# Editing a nanobody against a bacterial DUF1508 domain-containing protein

The target was a bacterial DUF1508 domain-containing protein: MAKFVISRSTNAQYYFTFHGDNGERMLLSEMYVTKQSAINGAGAAKAASPYDKNYSRLTASNNQPYFLLKAENGQVLGVSETYSSTYARDTAIDTMKRTAPSASIVDNT

The starting nanobody, numbered sequentially along its chain, was: QVQLQESGGGLVQPGGSLRLSCAASGSDSLIHYMGWYRQPPGKQREWVATISYAGRIYYADSVKGRFAISRDNAKNTVYLQMNDLKPEDTAVYYCNALTLSGESWGQGTQVTVSS

Predicted starting complex, target first:
């Protein structure tokens, strides 16, 4: 099942990752000082996820496409991996738009 | 799968400067965060600084104003410019990377601040 997973990094900050239905990790968040802020960030990502306008389509320094998910105010909520083609990147965005709005938030700390 | 190689460590006098580098290899995807940790003699490893792919920067309070982290995404390389070095900055400095696959660590580079 698709889910947002809250994790604690070695610098004692929190982040979330988004996992698709097959367990594929698709998005890694910014760092948060508290667990509650990471949970709130995951909630913001869930709420932003249905809307194409919240995805920025970019090219990494190795020329592979990737995307960002942003809040309405332009704040970056998370960054994808890179993809082998723009088709693969756009397919991943479509998957996230379909599955993230109903995903649960899981505390893995 | 990410391999990290630090360089730039050495012996320096108090008040001096050093620039550490860490090159990453073996990743097929972008590296979301790169950073530096250090382990002083007889102490636990402690966080120093982190930088995101987009350039957002985080510092430990102990190094703010003296250290500057940067990265070159085309080279998959992170840098730590260390200025106004003090004896308490003596440590093995480790490079760290965070991807969707988890965290990776370098082997470390020794920095010694001594008169």
């Amino acid at each position: 099942m698709a889910k947002f997973v809250i994790s604690r990094s070695t610098n004692a900050q929190y982040y979330f990752t988004f996992h698709g239905d097959n367990g594929e990790r698709m998005l890694l968040s910014e760092m948060y000082v508290t667990k509650q802020s990471a949970i709130n960030g995951a909630g913001a990502a869930k709420a932003a996820s249905p809307y194409d306008k919240n995805y920025s389509r970019l090219t990494a320094s190795n020329n592979q496409p990737y995307f960002l998910l942003k809040a309405e105010n332009g704040q970056v909520l998370g960054v994808s991996e890179t993809y082998s083609s723009t088709y693969a990147r756009d397919t991943a965005i479509d998957t996230m738009k379909r599955t993230a709005p109903s995903a649960s938030i899981v505390d893995n700390t | 799968q990410v391999q990290l190689q630090e360089s730039g460590g050495g012996l320096v006098q108090p008040g001096g400067s050093l620039r550490l580098s860490c090159a990453a290899s073996g990743s097929d995807s972008l590296i979301h965060y790169m950073g530096w940790y250090r382990q002083p003699p007889g102490k636990q490893r402690e966080w120093v600084a982190t930088i995101s792919y987009a350039g957002r920067i985080y510092y430990a309070d102990s190094v703010k104003g003296r250290f500057a982290i940067s990265r070159d995404n085309a080279k998959n390389t992170v840098y730590l410019q260390m200025n106004d070095l003090k004896p308490e900055d003596t440590a093995v400095y480790y490079c760290n990377a965070l991807t969707l696959s988890g965290e990776s660590w370098g082997q470390g580079t020794q920095v010694t601040v001594s008169s």

All structures and binding outcomes here were predicted by computer rather than measured.

## D to T at position 28

Modelled with the target, the variant with D to T at position 28 seemed a weaker binder than the starting design. In CDR1, D28 had only grazed target N62, Q64 and T82, yet the variant had no reliable pose. Such faint contacts did not explain the loss.

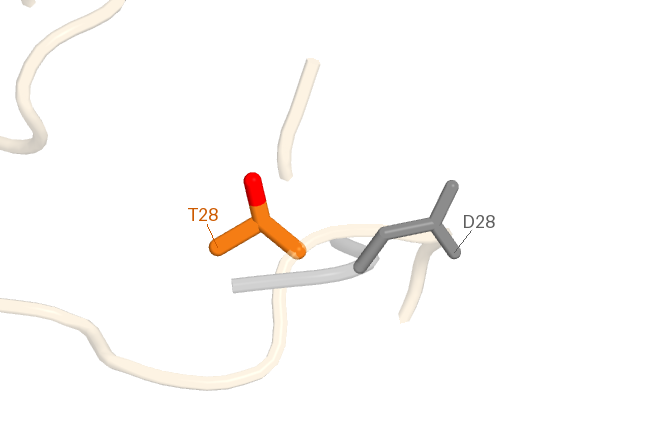
D to T at position 28, with the old side chain gray and the new one orange; target residues, blue elsewhere, were too distant to draw. These views use one predicted model apiece and draw its polar contacts as dashes; only those that persist from model to model count as bonds in the text.

## Y to S at position 33 and Y to L at position 53

With Y to S at position 33 and Y to L at position 53, the nanobody was predicted to bind far worse. Y33, in CDR1, had packed against target L28, E30 and M31 and hydrogen-bonded to the target backbone at S29 and M31. Y53, in CDR2, had met target Y66 and bonded to the backbone of target S61. The variant could not be placed with confidence, and neither edit could be blamed alone.

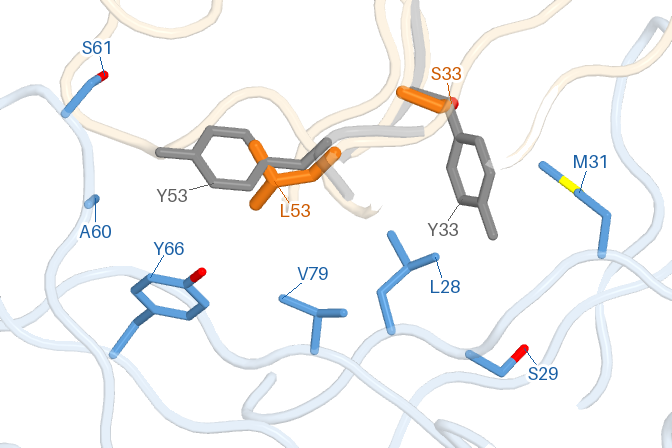
Y to S at position 33 and Y to L at position 53, overlaid on the earlier pose near target L28, M31, S61 and Y66.

## L to W at position 100

For L to W at position 100, predicted affinity was far lower than at the start. L100, in CDR3, had nestled against target R25, M26, L27, L28 and E81, with a backbone hydrogen bond to R25. No dependable pose emerged, perhaps because a rigid aromatic side chain fitted this site poorly.

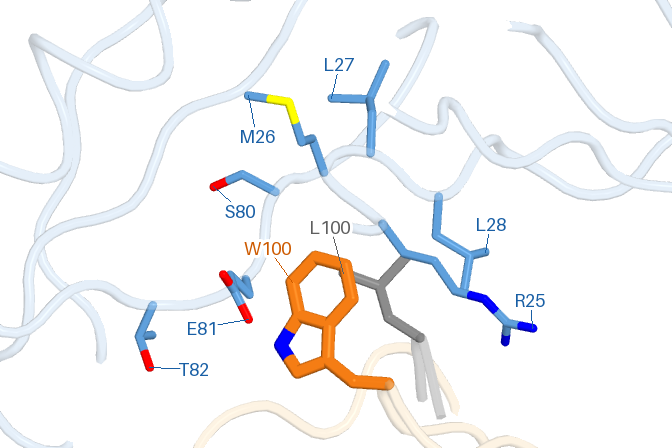
L to W at position 100, overlaid on the earlier pose near target R25, M26, L27, L28 and E81.

## L to M at position 30

The computed effect of L to M at position 30 was strongly favorable for binding, and this became the best design so far. In CDR1, L30 had rested against target Y66, V79 and T82; M30 kept Y66 and T82 but traded V79 for E81. Longer and unbranched, methionine may have followed this surface more closely. Binder L100 also gained contact with target T17.

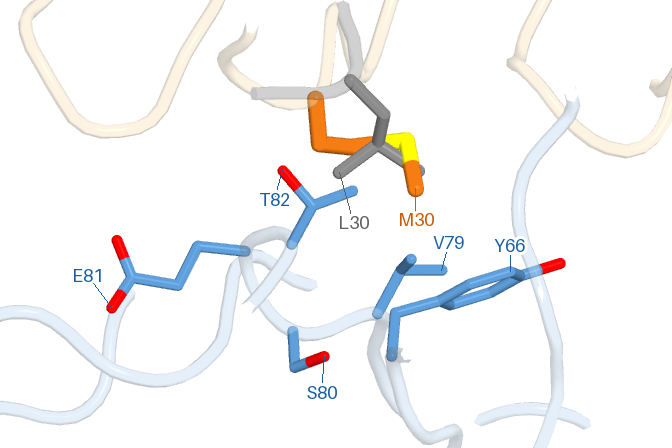
L to M at position 30, beside target Y66, V79, E81 and T82.

## Y to R at position 53

Owing to Y to R at position 53, the modelled complex weakened greatly, so the edit was dropped. Y53 had lain against target A60 and Y66 and bonded to the backbone of target S61, whereas R53 only brushed A60 and S61. Binder N73 also lost its hydrogen bond to S61. A new bond from binder T50 to target N11 apparently could not compensate.

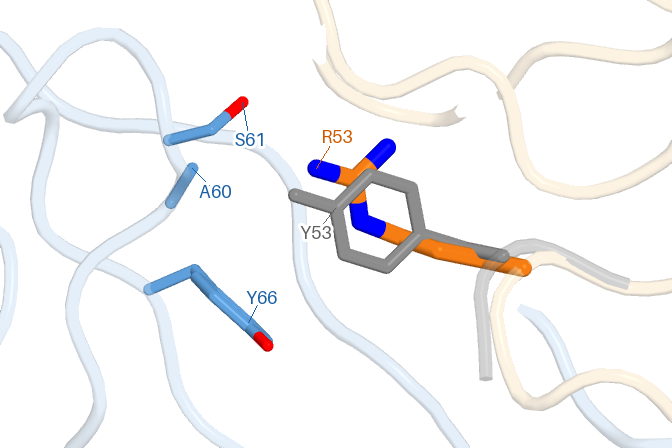
Y to R at position 53, beside target A60, S61 and Y66.

## L to F at position 100

In the modelled complex, L to F at position 100 seemed to give a much weaker binder. F100 retained all of leucine's contacts and added target L27, so the contacts did not explain the result. Together with the tryptophan variant, it suggested that aromatic rings suited this site poorly.

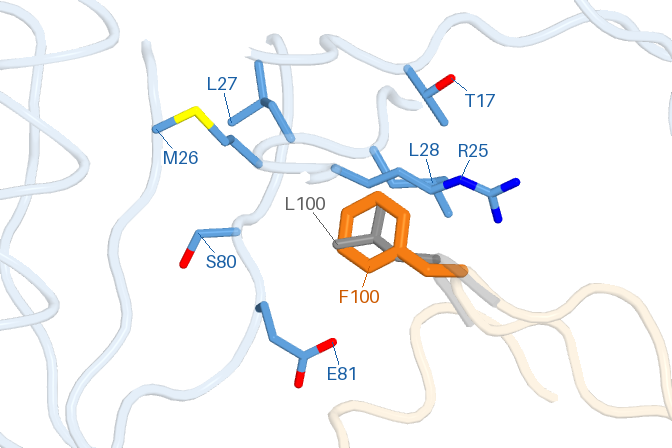
L to F at position 100, beside target T17, R25, L27, L28 and E81.

## Y to S at position 58

The variant with Y to S at position 58 was expected to bind far worse than the best design so far. Y58, in CDR2, had leaned on target M31, and with serine the pose was uncertain. The small, polar side chain probably could not cover that hydrophobic methionine.

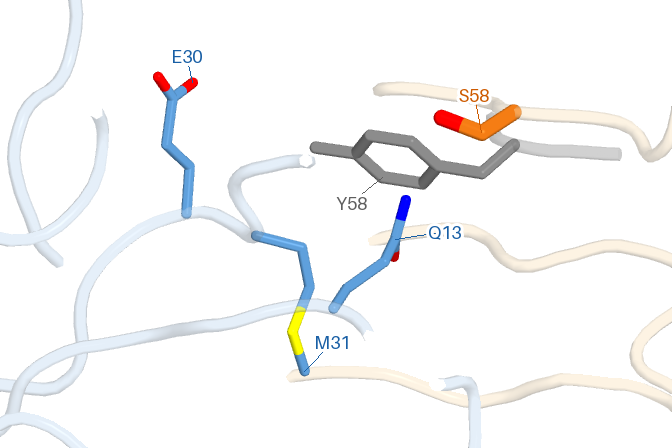
Y to S at position 58, beside target Q13, E30 and M31.

## Y to R at position 33

With Y to R at position 33, computed affinity was much lower, and no convincing pose was found. Tyrosine had combined packing on target L28, E30 and M31 with hydrogen bonds to the target backbone. Arginine can donate such bonds, but its flexible, charged side chain was probably a poor substitute for the ring.

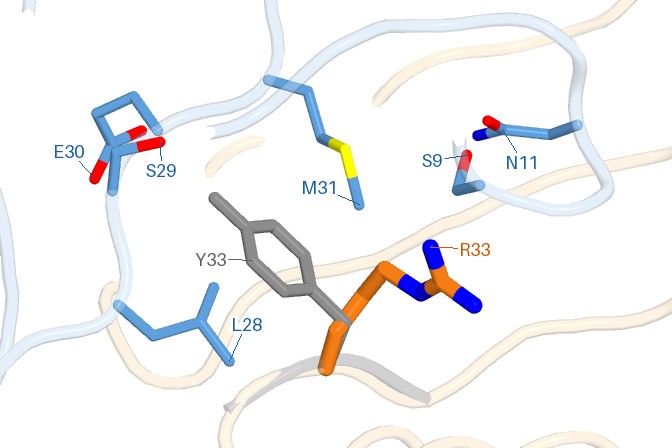
Y to R at position 33, overlaid on the earlier pose near target L28, S29, E30 and M31.

## T to Y at position 50 and L to M at position 98

Together, T to Y at position 50 and L to M at position 98 were predicted to favor binding, and both were carried forward alongside M30. In CDR2, T50 had scarcely reached target N11, while Y50 packed against target N11 and M31. In CDR3, M98 kept leucine's contacts with target Y15 and L28 and also reached M31.

Fuller enclosure of target M31 may have outweighed the packing lost between binder Y37 and target N11, and between binder W105 and target T10. Neither edit was tested alone.

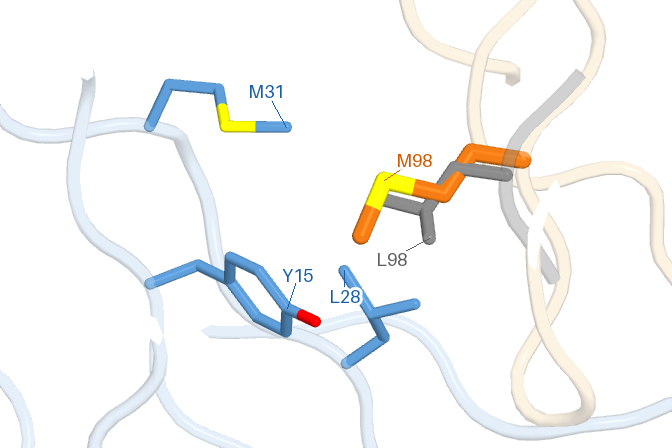
L to M at position 98, beside target Y15, L28 and M31.

## D to Q at position 28 and Y to R at position 33

With D to Q at position 28 and Y to R at position 33, the predicted complex weakened sharply and had no trustworthy pose. By then, the backbone of binder D28 had been bonding to target T82, while Y33 still held target L28, S29 and M31. Arginine at 33 had already fared badly alone, making it the likelier cause, though glutamine's share was unknown.

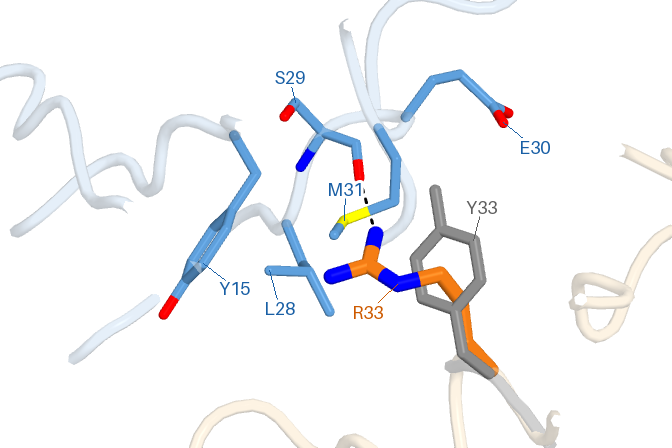
Y to R at position 33, beside target Y15, L28, S29, E30 and M31.

## R to E at position 56

As modelled, the variant with R to E at position 56 appeared a far weaker binder. R56, in CDR2, had formed a salt bridge with target E30; E56 lay against target V76 instead. Reversing the charge likely replaced attraction with repulsion. CDR1 contacts shifted too, with binder Y33 moving a hydrogen bond from the backbone of target M31 to that of E30.

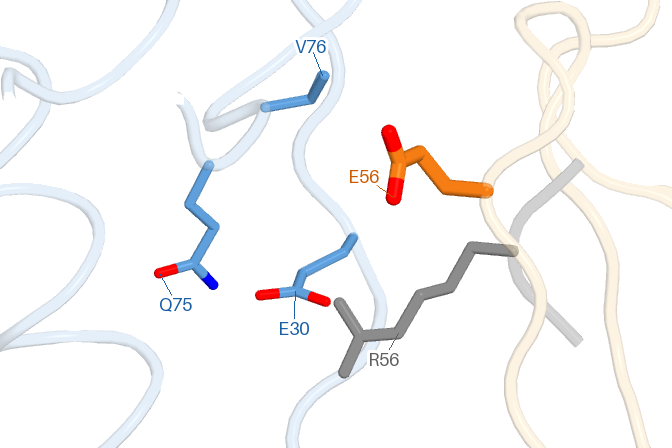
R to E at position 56, beside target E30, Q75 and V76.

## S to R at position 101

After S to R at position 101, the nanobody was predicted to bind about as well as the best design so far, and the edit was not kept. S101, in CDR3, had only skimmed target R25, and R101 made no lasting contact, suggesting a position at the edge of the interface.

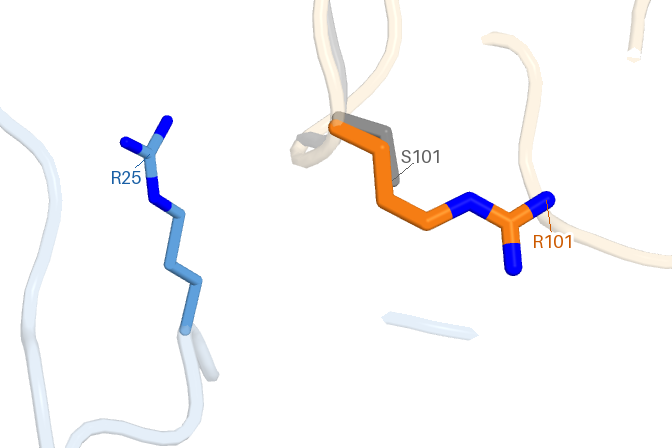
S to R at position 101, beside target R25.

## Y to A at position 33 and Y to V at position 58

For Y to A at position 33 with Y to V at position 58, expected affinity was far lower. Both tyrosines had packed against target M31 and bonded to its backbone, and neither smaller replacement held any steady contact. Binder Y50 gained hydrogen bonds to target E30 and the M31 backbone, apparently too little to offset the combined loss.

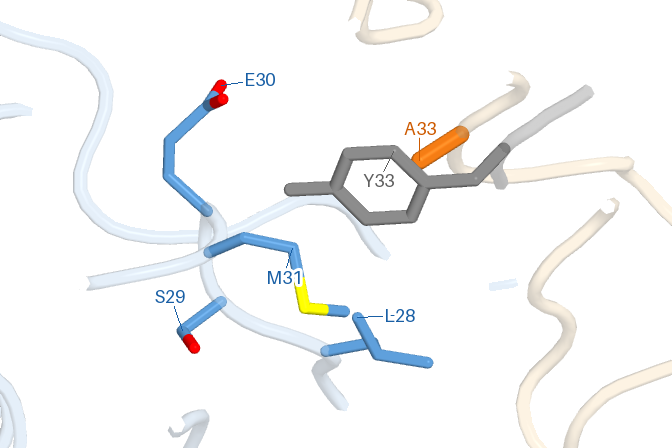
Y to A at position 33, beside target L28, S29, E30 and M31.

## Y to G at position 58

The predicted effect of Y to G at position 58 was highly unfavorable for binding. Lacking a side chain, glycine gave up both the packing and the hydrogen bond at target M31. Other contacts were reshuffled: binder Y37 lost its hydrogen bond to target T10, while binder W105 regained contact there.

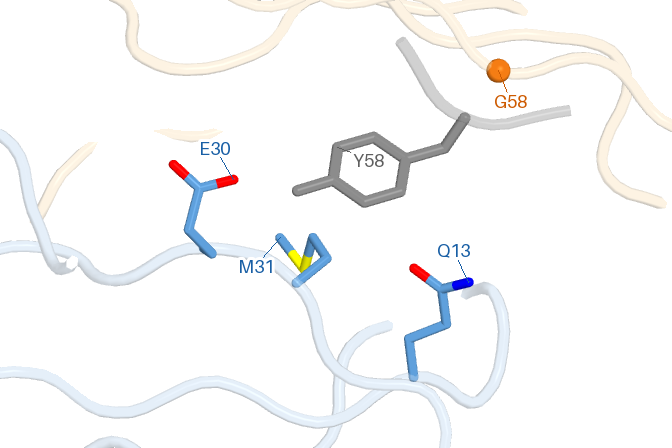
Y to G at position 58, beside target Q13, E30 and M31.

## Y to H at position 58

Owing to Y to H at position 58, the computed complex became much weaker. Although aromatic, histidine kept no stable contact with the target. Its shorter side chain probably could not span the distance to target M31, so a ring alone seemed insufficient.

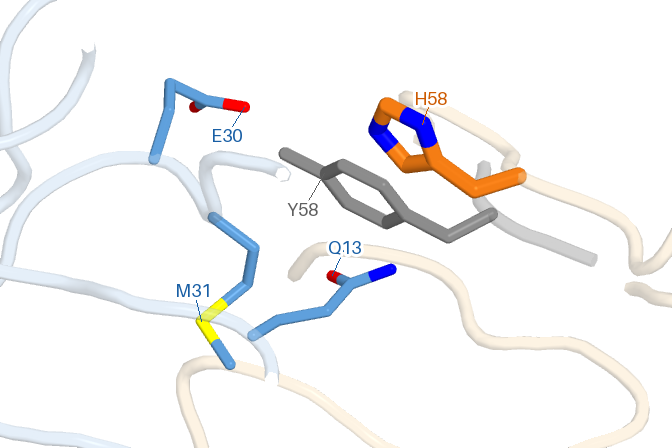
Y to H at position 58, beside target Q13, E30 and M31.

## Y to M at position 58

Modelled against the target, the variant with Y to M at position 58 looked a much weaker binder. M58 made only glancing contact with target Q13, M31 and V33, and binder Y33 also lost its bond to the M31 backbone. Hydrophobicity apparently could not replace tyrosine's combination of ring, reach and hydroxyl.

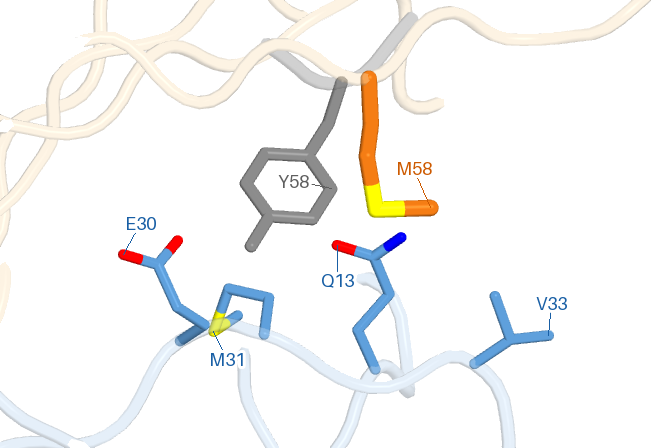
Y to M at position 58, beside target Q13, E30, M31 and V33.

## Y to R at position 33 and E to L at position 103

Carrying Y to R at position 33 and E to L at position 103, the nanobody was predicted to bind far worse, and its pose was unresolved. Y33 had gripped the target around M31, while E103, in CDR3, had packed against and hydrogen-bonded to target T10. Leucine's side chain cannot form that bond, but the arginine could have accounted for the loss by itself.

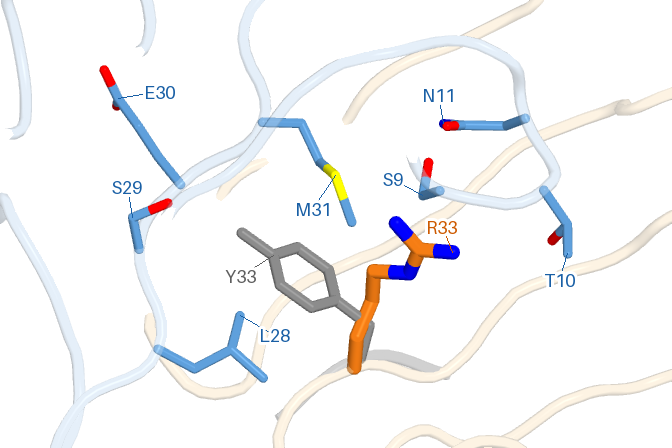
Y to R at position 33, overlaid on the earlier pose near target T10, N11, L28 and M31.

## A to L at position 54

With A to L at position 54, predicted affinity was higher than for the best design so far, and the edit was kept. A54, in CDR2, had made no consistent contact, whereas L54 reached target L68, V76 and V79. The larger aliphatic side chain probably buried a hydrophobic patch that alanine could not reach. The backbone of binder D28 also gained a hydrogen bond to target N62.

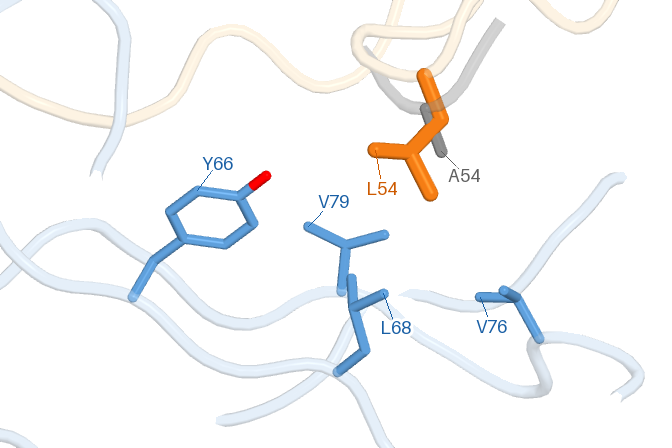
A to L at position 54, beside target Y66, L68, V76 and V79.

## Y to N at position 33

The modelled effect of Y to N at position 33 was strongly unfavorable for binding, leaving no credible pose. Asparagine can form hydrogen bonds, but it probably lacked the length to reach the target backbone at S29 and M31, and the broad surface to cover target L28 and M31.

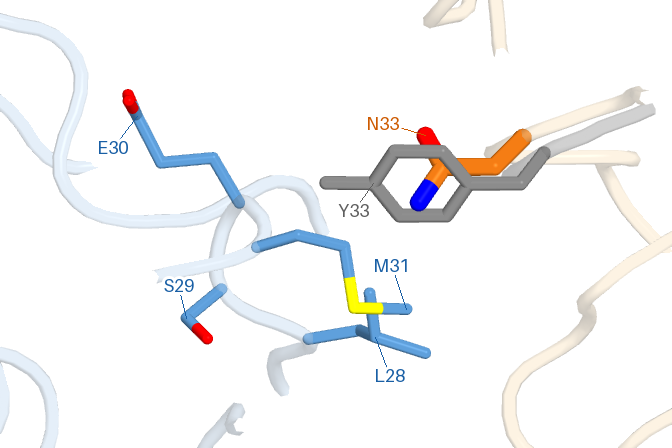
Y to N at position 33, beside target L28, S29, E30 and M31.

## The final design

The best design overall combined L to M at position 30, T to Y at position 50, A to L at position 54 and L to M at position 98. It was predicted to bind far better than the start, with a confidently modelled interface.

Its sequence was: QVQLQESGGGLVQPGGSLRLSCAASGSDSMIHYMGWYRQPPGKQREWVAYISYLGRIYYADSVKGRFAISRDNAKNTVYLQMNDLKPEDTAVYYCNAMTLSGESWGQGTQVTVSS

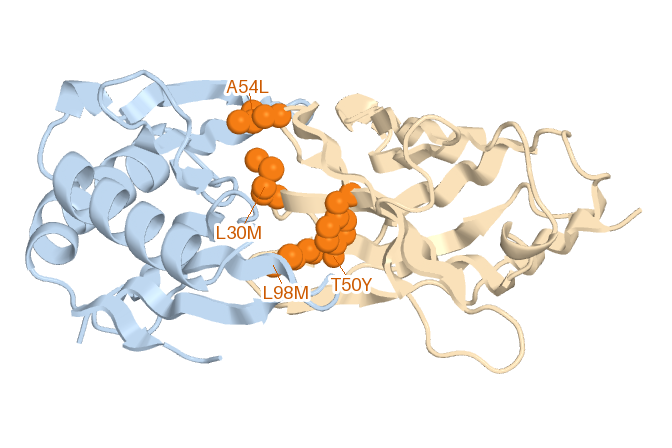
The whole final complex, with the target pale blue, the binder pale orange and the side chains that differed from the start as orange spheres.

## What this target wanted from a binder

The predictions favored tyrosines at binder positions 33, 53 and 58, where each combined packing with hydrogen bonding to the target backbone. Y33 and Y58 converged on target M31, as did the jointly introduced Y50 and M98, while Y53 engaged target A60, S61 and Y66. They also favored the positive R56 opposite target E30.

At the other packing sites, the preference was for nonaromatic hydrophobic side chains: methionine at 30 against target Y66, E81 and T82, leucine at 54 against target L68, V76 and V79, and leucine at 100 along target R25 to L28. Binder H32, Y37, W47, N73 and E103 also made contacts, but their importance was never tested individually.

The predictions argued against replacing the tyrosines at 33, 53 and 58, reversing the charge at 56, placing an aromatic ring at 100 or, less strongly, threonine at 28. Arginine at 101 made little difference. The predicted gains came with extending or adjusting the packing while the original tyrosines and the salt bridge stayed in place.